# Nanobody substitutions against a Colwelliaceae lipoprotein carrier protein

A glutamate stood out at this site on the Colwelliaceae outer-membrane lipoprotein carrier protein, a negative charge among the leucines, valines and threonine of the surrounding strands. The binder was a 120-residue nanobody. All structures and binding effects described here were inferred by computation, and none was observed experimentally.

Target sequence: MKLFKNVSLLATLISLALSANSVAQTPSAEPASSTQGLSTAQPLIDAKIELMVKLEKVAFFSADFNQQIFDQEGNSLQQGTGKFSVSKPNLIHWQTLSPDESLIVSDGENLWFYDPFVEQVSVYTLASAIANTPILLLSSNDPQLWQDYAVSKIAKNRYAIVAKGQDSRVKSLTLSFANSEHTPKLIAVEMLDTTGQLSVIKLLNHGSAPNPALFSFSVPEGVYLDDQR

Starting nanobody: QVQLQESGGGLVQPGGSLRLSCTASESIDNMYYIGWYRQISGKERELVARINIITDDPDYSDSVKGRFTITRDNTKNTVYLQMNSLKRGDTAVYYCNALYIDELDVEVIWGQGTQVTVSS

A model of the two together, with the target as the first chain:
């Protein structure tokens, strides 16, 4: 836990969700109470189904990002930049470039978390990580994973995803799509963690199909491997 | 720009109750936080209670837990602060505050404040 307080803002938020010593303990999956009151189901079109259909139309993308992290009072705590690439099924490359470098890679089987500053790699099976890391829903084709989430449409192109379990370290993930696009285009991701920190991630400079090599990870020489599989 | 309008402040005896209201000029459905801060004379502004509208999670300062309750009515774009068992130390100006996203930018809005005075 203390180790991740000094990691990049993006890695910090994901590390809270992915720390096996504090999160991946098997008894932590207990749902104590439901937050389903946020979702108001529409009889003809469910917001969850609508979002899943939008995401199915986006097989892959790459983008640059700008990130700002805010406390619960709206004070800016930190800014960051990086690159984000997704390819279905289950492939993610999330690179933070500033202020502190970090790398998160899903290769379809494992989720790799690399912090070059502390020279450590943590690895999880993708199955064990996805329940606590709702951003991975962007790359998934498995509709059963959505069962653990409530979805509401909070504006025309804006969807809030709330984890149903009390043990989730990410309280909500909000996805914003561009207006008037033939193919849905994700332009922002907003992540709220259990400490109340809000990460606002603006995607820009959307590119073509990502290089497949981005979705492979090898532990660098001399780096400590924290194997949580 | 969203505006916040408070009401319900006033004078009350120790042990009494008040209910504050805060109405937003626009929908609160996509706000992250809306709630109440207070400024006790001579002190910095402090959190009293807030609610995350998206997750429906309330948060209270330790000094008011069990005495104050925050609730909301999204159809009226209003949040309420029910203040019970009021103490002289609760005397302050109470401000409504909201945090939301407008065109991908974080925005923070404050109301004008309402005076609560607990005095016998």

Numbering runs sequentially along each chain, without an antibody scheme. Initially, binder Tyr32 hydrogen-bonded to that glutamate, target Glu190, and to Thr174. Binder Tyr33 and Arg50 met the target's Gln72 loop, while CDR3 laid hydrophobic side chains across the strands. Substitutions always refer to the binder, and each mutant was built from and compared with the parent sequence, meaning the best design up to that point.

## CDR1 beside target Ile154

In the Asn30Tyr + Ile34Met mutant, predicted recognition of the target was better. Tyr30 rested against target Ile154 as asparagine had, and neither residue at position 34 made a lasting contact. Elsewhere, binder Tyr33 gained a hydrogen bond to the backbone of target Gly196, and binder Ile101 reached target Leu198. Those gains may explain the result, though neither substitution could be credited alone. Both were carried forward.

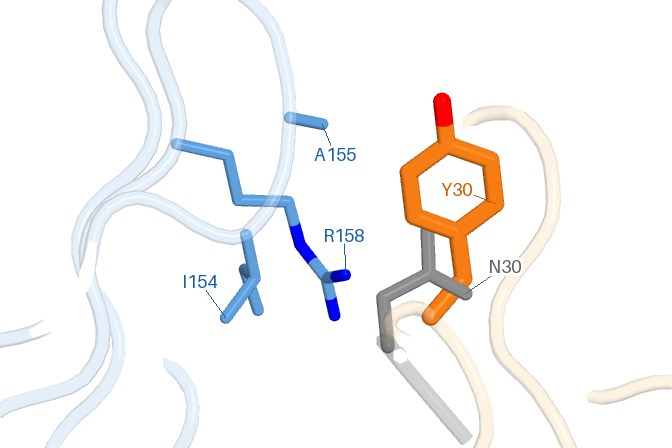
Asn30Tyr near target Ile154, Ala155 and Arg158, with the old side chain gray, the new one orange and target residues blue. In every panel, a dashed line is a polar contact in that particular model; the text counts only contacts that most of the models share.

Introducing Tyr30Ser raised the predicted affinity again, and this mutant became the parent sequence. Serine still touched target Ile154, so the ring was apparently unnecessary there. The only other change was that binder Leu104 lost target Ala188, which left the improvement unexplained by contacts.

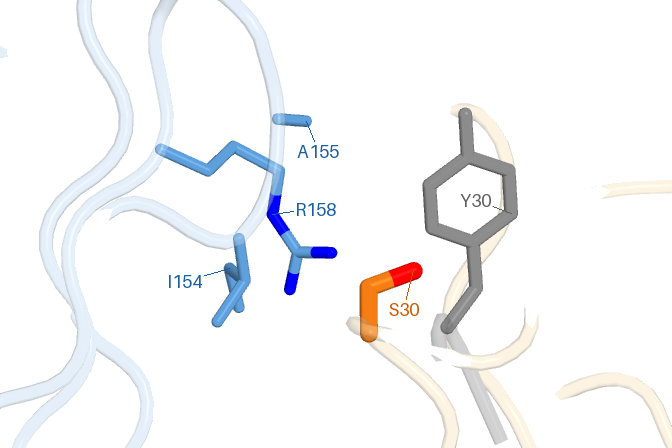
Tyr30Ser near target Ile154, Ala155 and Arg158.

## CDR2 and CDR3 around the central strands

Against the target, Asp59Tyr made for a far worse predicted binder. Asp59 had only grazed target Gln72, and the mutant could not be placed reliably. Replacing a small acid with a bulky ring may have disturbed the surroundings of that loop, but so faint a contact offered little explanation.

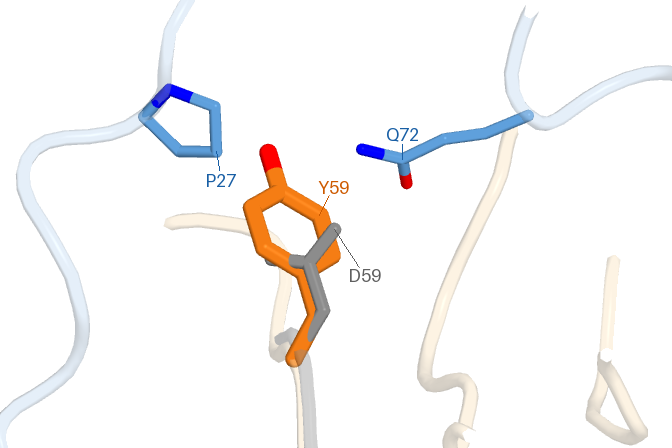
Asp59Tyr near target Pro27 and Gln72, with the mutant overlaid on the parent's pose.

Ile54Ala + Leu99Val fell far below the parent sequence in the predictions. Ile54 had brushed target Ile154, Ala160, Val162, Ser172 and Thr174, whereas alanine reached only Val162 and Ser172. Val99 kept leucine's contact with target Glu73. The binder shifted, bringing its Thr55 against target Lys171 and its Leu104 against Ala188, but taking its Ile101 off Leu198. Trimming both side chains plausibly loosened the fit.

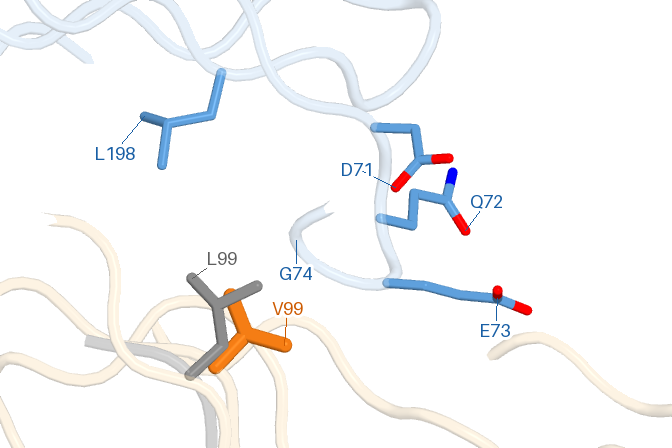
Leu99Val near target Gln72, Glu73, Gly74 and Leu198.

The Asn52Ser + Ile101Tyr mutant was computed to be a weaker binder than its parent. Ser52, like asparagine, skimmed target Leu192. Tyr101 kept target Glu190 but exchanged Leu198 for Arg158. The nanobody moved, and although its Leu99 gained target Gly74, its Ser30 left Ile154 and its Tyr32 lost the hydrogen bond to Thr174. The larger ring may have displaced CDR1, though Ser52 could also have contributed.

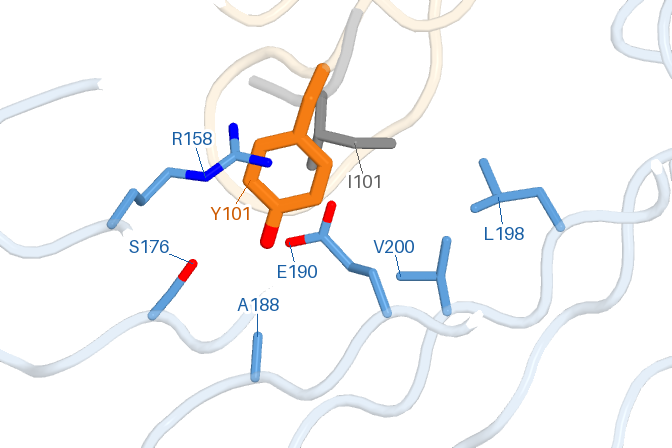
Ile101Tyr near target Arg158, Glu190, Leu198 and Val200.

With Leu104Phe, modelled recognition was much poorer. Leucine had lain against target Lys202, whose long hydrocarbon stem can support a nonpolar neighbor. The phenylalanine mutant found no dependable binding position, suggesting that hydrophobicity alone was insufficient and that size or shape mattered.

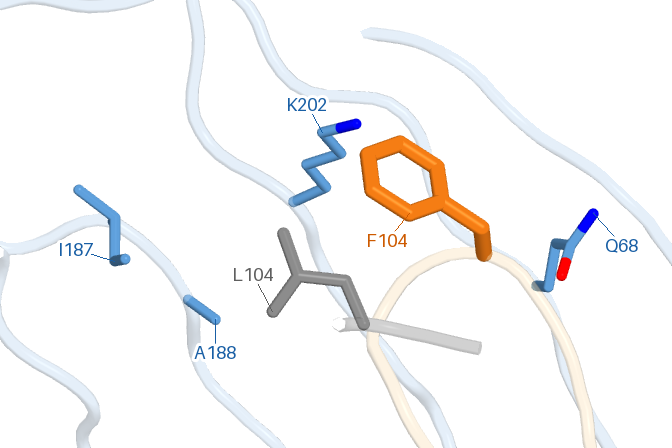
Leu104Phe near target Ile187, Ala188 and Lys202, superimposed on the parent's pose.

## The Gln72 loop and the strands around Glu190

Introducing Tyr33Phe + Leu99Phe kept the predicted affinity about the same. Phe33 retained target Gln72 and added Leu192, but without a hydroxyl it lost the bond to the Gly196 backbone. Phe99 spread from target Glu73 onto Gln72, Gly74 and Leu198, and binder Leu104 regained Ala188. Extra packing may have offset the lost hydrogen bond. The parent sequence was retained.

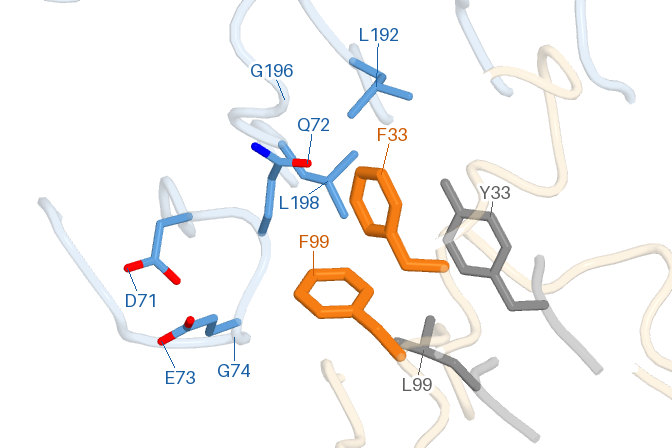
Tyr33Phe + Leu99Phe near target Gln72, Glu73, Gly74, Leu192, Gly196 and Leu198.

Thr55Gly made for a much worse binder in the modelling. Threonine had sat lightly against target Val162, Lys171, Ser172 and Leu192, and the mutant had no trustworthy placement. Glycine removes the side chain and frees the backbone, so CDR2 may have lost shape as well as contact.

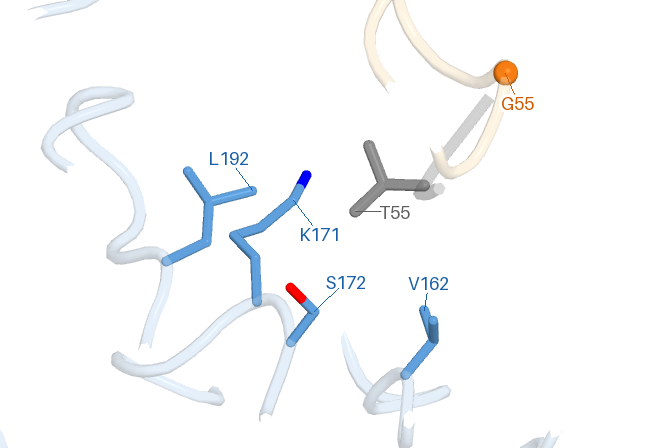
Thr55Gly near target Val162, Lys171, Ser172 and Leu192, shown on the parent's pose.

Set against the parent sequence, Tyr32Ile + Ile101Asn performed far worse in the predictions. Tyr32 had hydrogen-bonded to target Thr174 and Glu190, and it and Ile101 had both covered Glu190 and Leu198. No convincing complex emerged for the mutant. Isoleucine cannot make those side-chain hydrogen bonds, and asparagine is a poor partner for leucine, so either substitution could have been responsible.

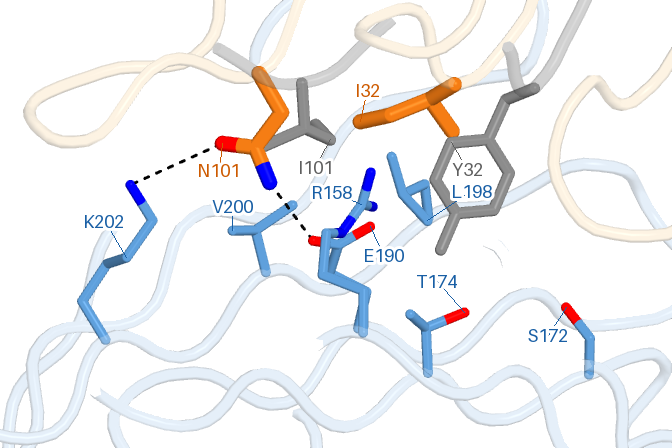
Tyr32Ile + Ile101Asn near target Thr174, Glu190, Leu198 and Val200.

The Tyr32Arg mutant was expected to bind far more weakly than its parent. Arginine formed a salt bridge with target Glu190 and stayed against Leu198, but lost the Thr174 hydrogen bond and came close to the like charge of Arg158. Binder Ser30 also left target Ile154, while binder Leu99 gained Gly74. A neutral hydroxyl on a flat ring seemed to suit this mixed-charge patch better than a cation did.

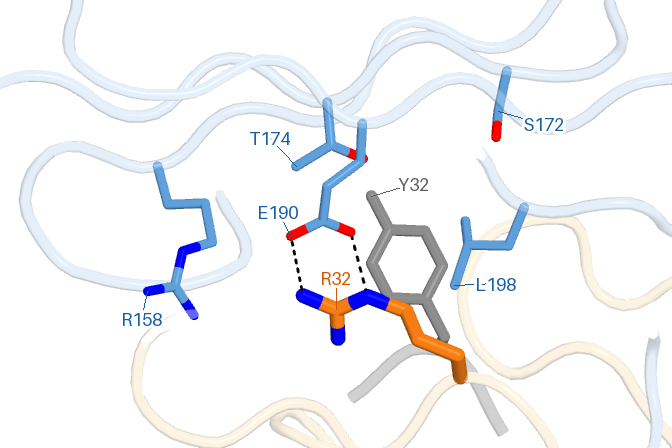
Tyr32Arg near target Arg158, Thr174, Glu190 and Leu198.

## CDR3 along Val200 and Lys202

In the Ile101Leu mutant, computed recognition was better. Leucine kept target Glu190 and traded Leu198 for Val200, while binder Leu104 recovered target Ala188. Leucine matches isoleucine in size but branches farther from the backbone, which may have seated CDR3 more comfortably on the strands. This became the parent sequence.

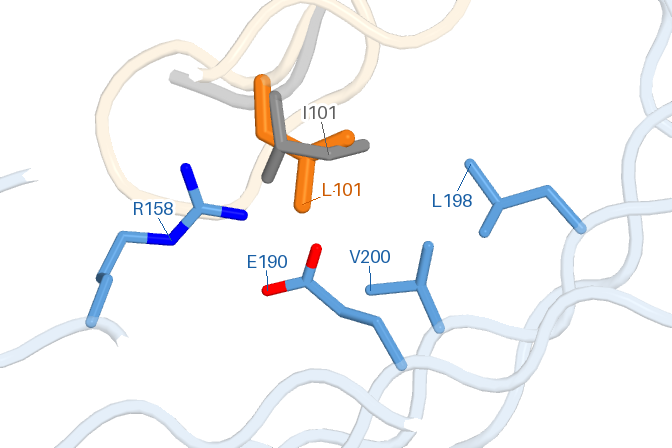
Ile101Leu near target Glu190, Leu198 and Val200.

Introducing Asp29His + Val106Glu sharply lowered the predicted affinity. Asp29 had been in marginal contact with target Ile154, while Val106 had nestled against target Phe70. The mutant's placement was uncertain. Putting a carboxylate against an aromatic ring was a plausible cause, although His29 was never tested separately.

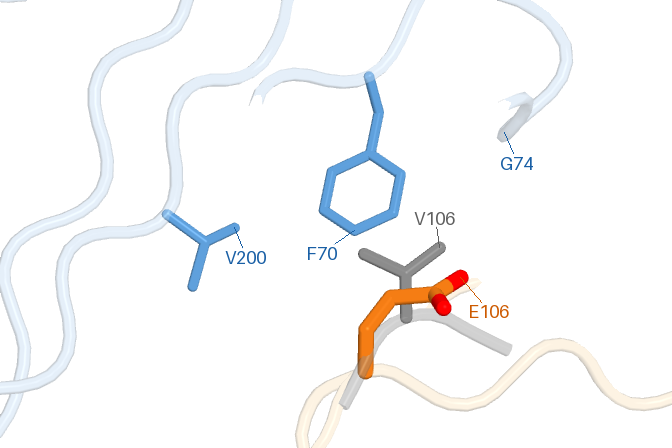
Val106Glu near target Phe70, Gly74 and Val200.

Asp105Gly made for a far worse predicted binder. In the parent sequence, Asp105 formed a salt bridge with target Lys202, and the mutant could not be positioned with confidence. Glycine removed that charge partner and probably also made CDR3 more flexible.

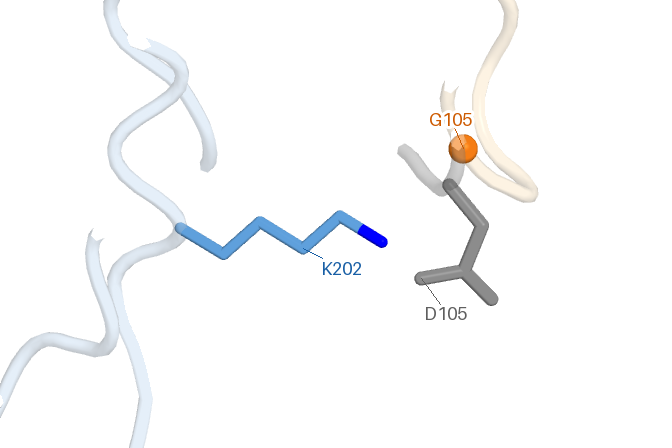
Asp105Gly beside target Lys202.

Leu104Arg trailed the parent sequence by a wide margin in the modelling. Leucine had by then settled against target Ile187, Ala188 and Lys202, and arginine yielded no reliable complex. As with phenylalanine, a larger side chain may not have fitted, and this one also brought positive charge toward the lysine.

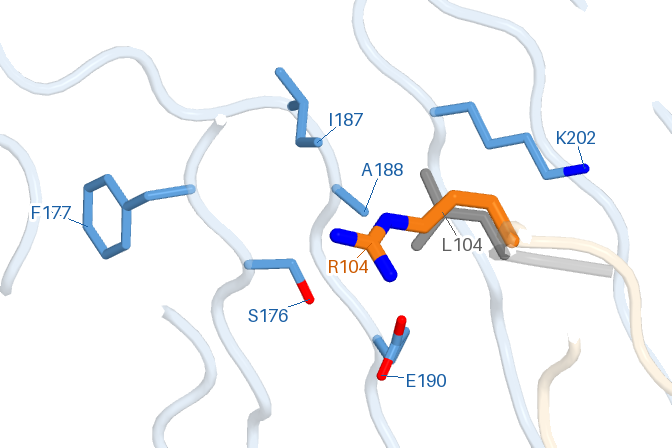
Leu104Arg near target Ile187, Ala188 and Lys202, overlaid on the parent's pose.

## Around target Leu192 and Leu198

The Asn52Phe mutant was predicted to be much the weaker binder beside its parent. Asparagine had only brushed target Leu192. Although a ring might pack well against leucine, no credible binding arrangement was found. Crowding or altered CDR2 shape was possible, but the contacts did not settle it.

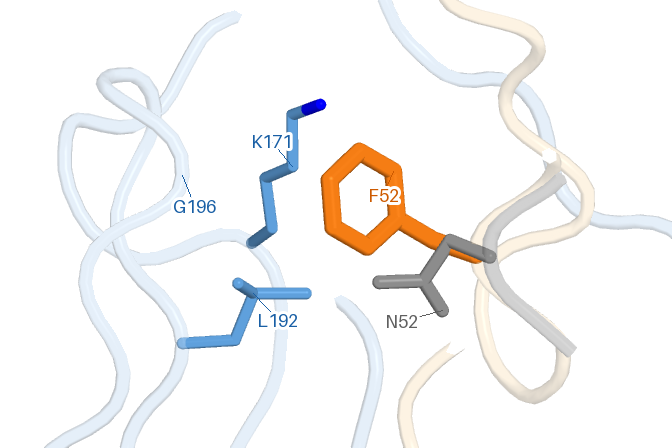
Asn52Phe near target Lys171, Leu192 and Gly196, laid onto the parent's pose.

With Tyr32Trp + Val108Ile, predicted recognition was far poorer, and the binder's position was unresolved. Val108 had only skirted target Glu73 and Gly74, whereas Tyr32 had hydrogen-bonded to target Thr174 and Glu190. Tryptophan, like isoleucine and arginine before it, lacked tyrosine's hydroxyl, which may have been the common problem. A contribution from Ile108 could not be excluded.

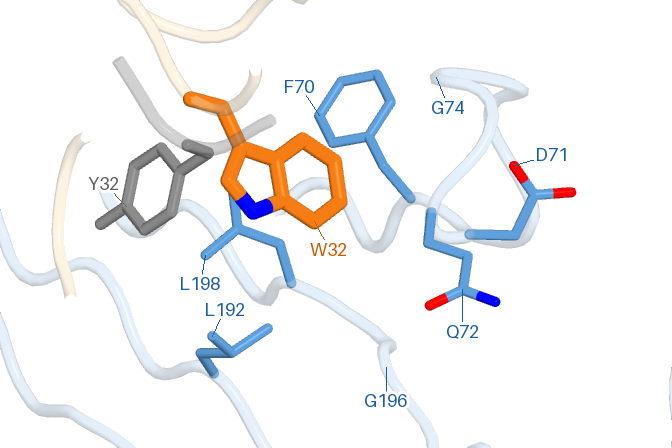
Tyr32Trp with target Phe70, Gln72, Leu192, Gly196 and Leu198 drawn.

## The interface as a whole

The best design carried Asn30Ser + Ile34Met + Ile101Leu relative to the start. It was predicted to bind far better than the starting nanobody, with a confidently modelled interface.

Final nanobody: QVQLQESGGGLVQPGGSLRLSCTASESIDSMYYMGWYRQISGKERELVARINIITDDPDYSDSVKGRFTITRDNTKNTVYLQMNSLKRGDTAVYYCNALYLDELDVEVIWGQGTQVTVSS

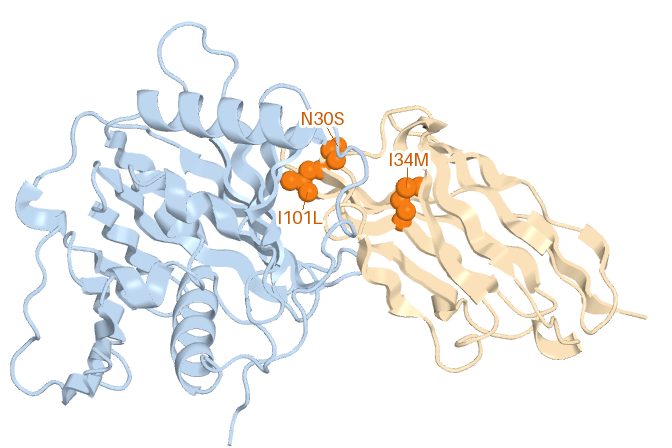
The whole final complex, with the target pale blue, the binder pale orange and side chains differing from the start as orange spheres.

At the center, the predictions favored tyrosine at binder position 32, bonding to target Thr174 and Glu190 while covering Leu198. They favored medium aliphatic side chains along CDR3: Leu101 against target Glu190 and Val200, Leu104 against Ile187, Ala188 and Lys202, and, less certainly, Val106 against Phe70. An acid at binder position 105 complemented target Lys202.

Around the edges, small Ser30 and hydrophobic Ile54 met target Ile154. Binder Tyr33 and Arg50 held target Gln72, with Tyr33 also bonding to the Gly196 backbone, and binder Tyr37 and Leu99 met target Glu73. Phenylalanines at binder positions 33 and 99 were tolerated together, without predicted benefit.

The predictions argued against positive charge near target Arg158 or Lys202, aromatic bulk at binder positions 52, 59 and 104, and glycine at 55 or 105. Lightly contacting CDR2 positions were not free to vary, and the clearest isolated gain within CDR3 came from changing a side chain's shape while keeping its size and chemistry.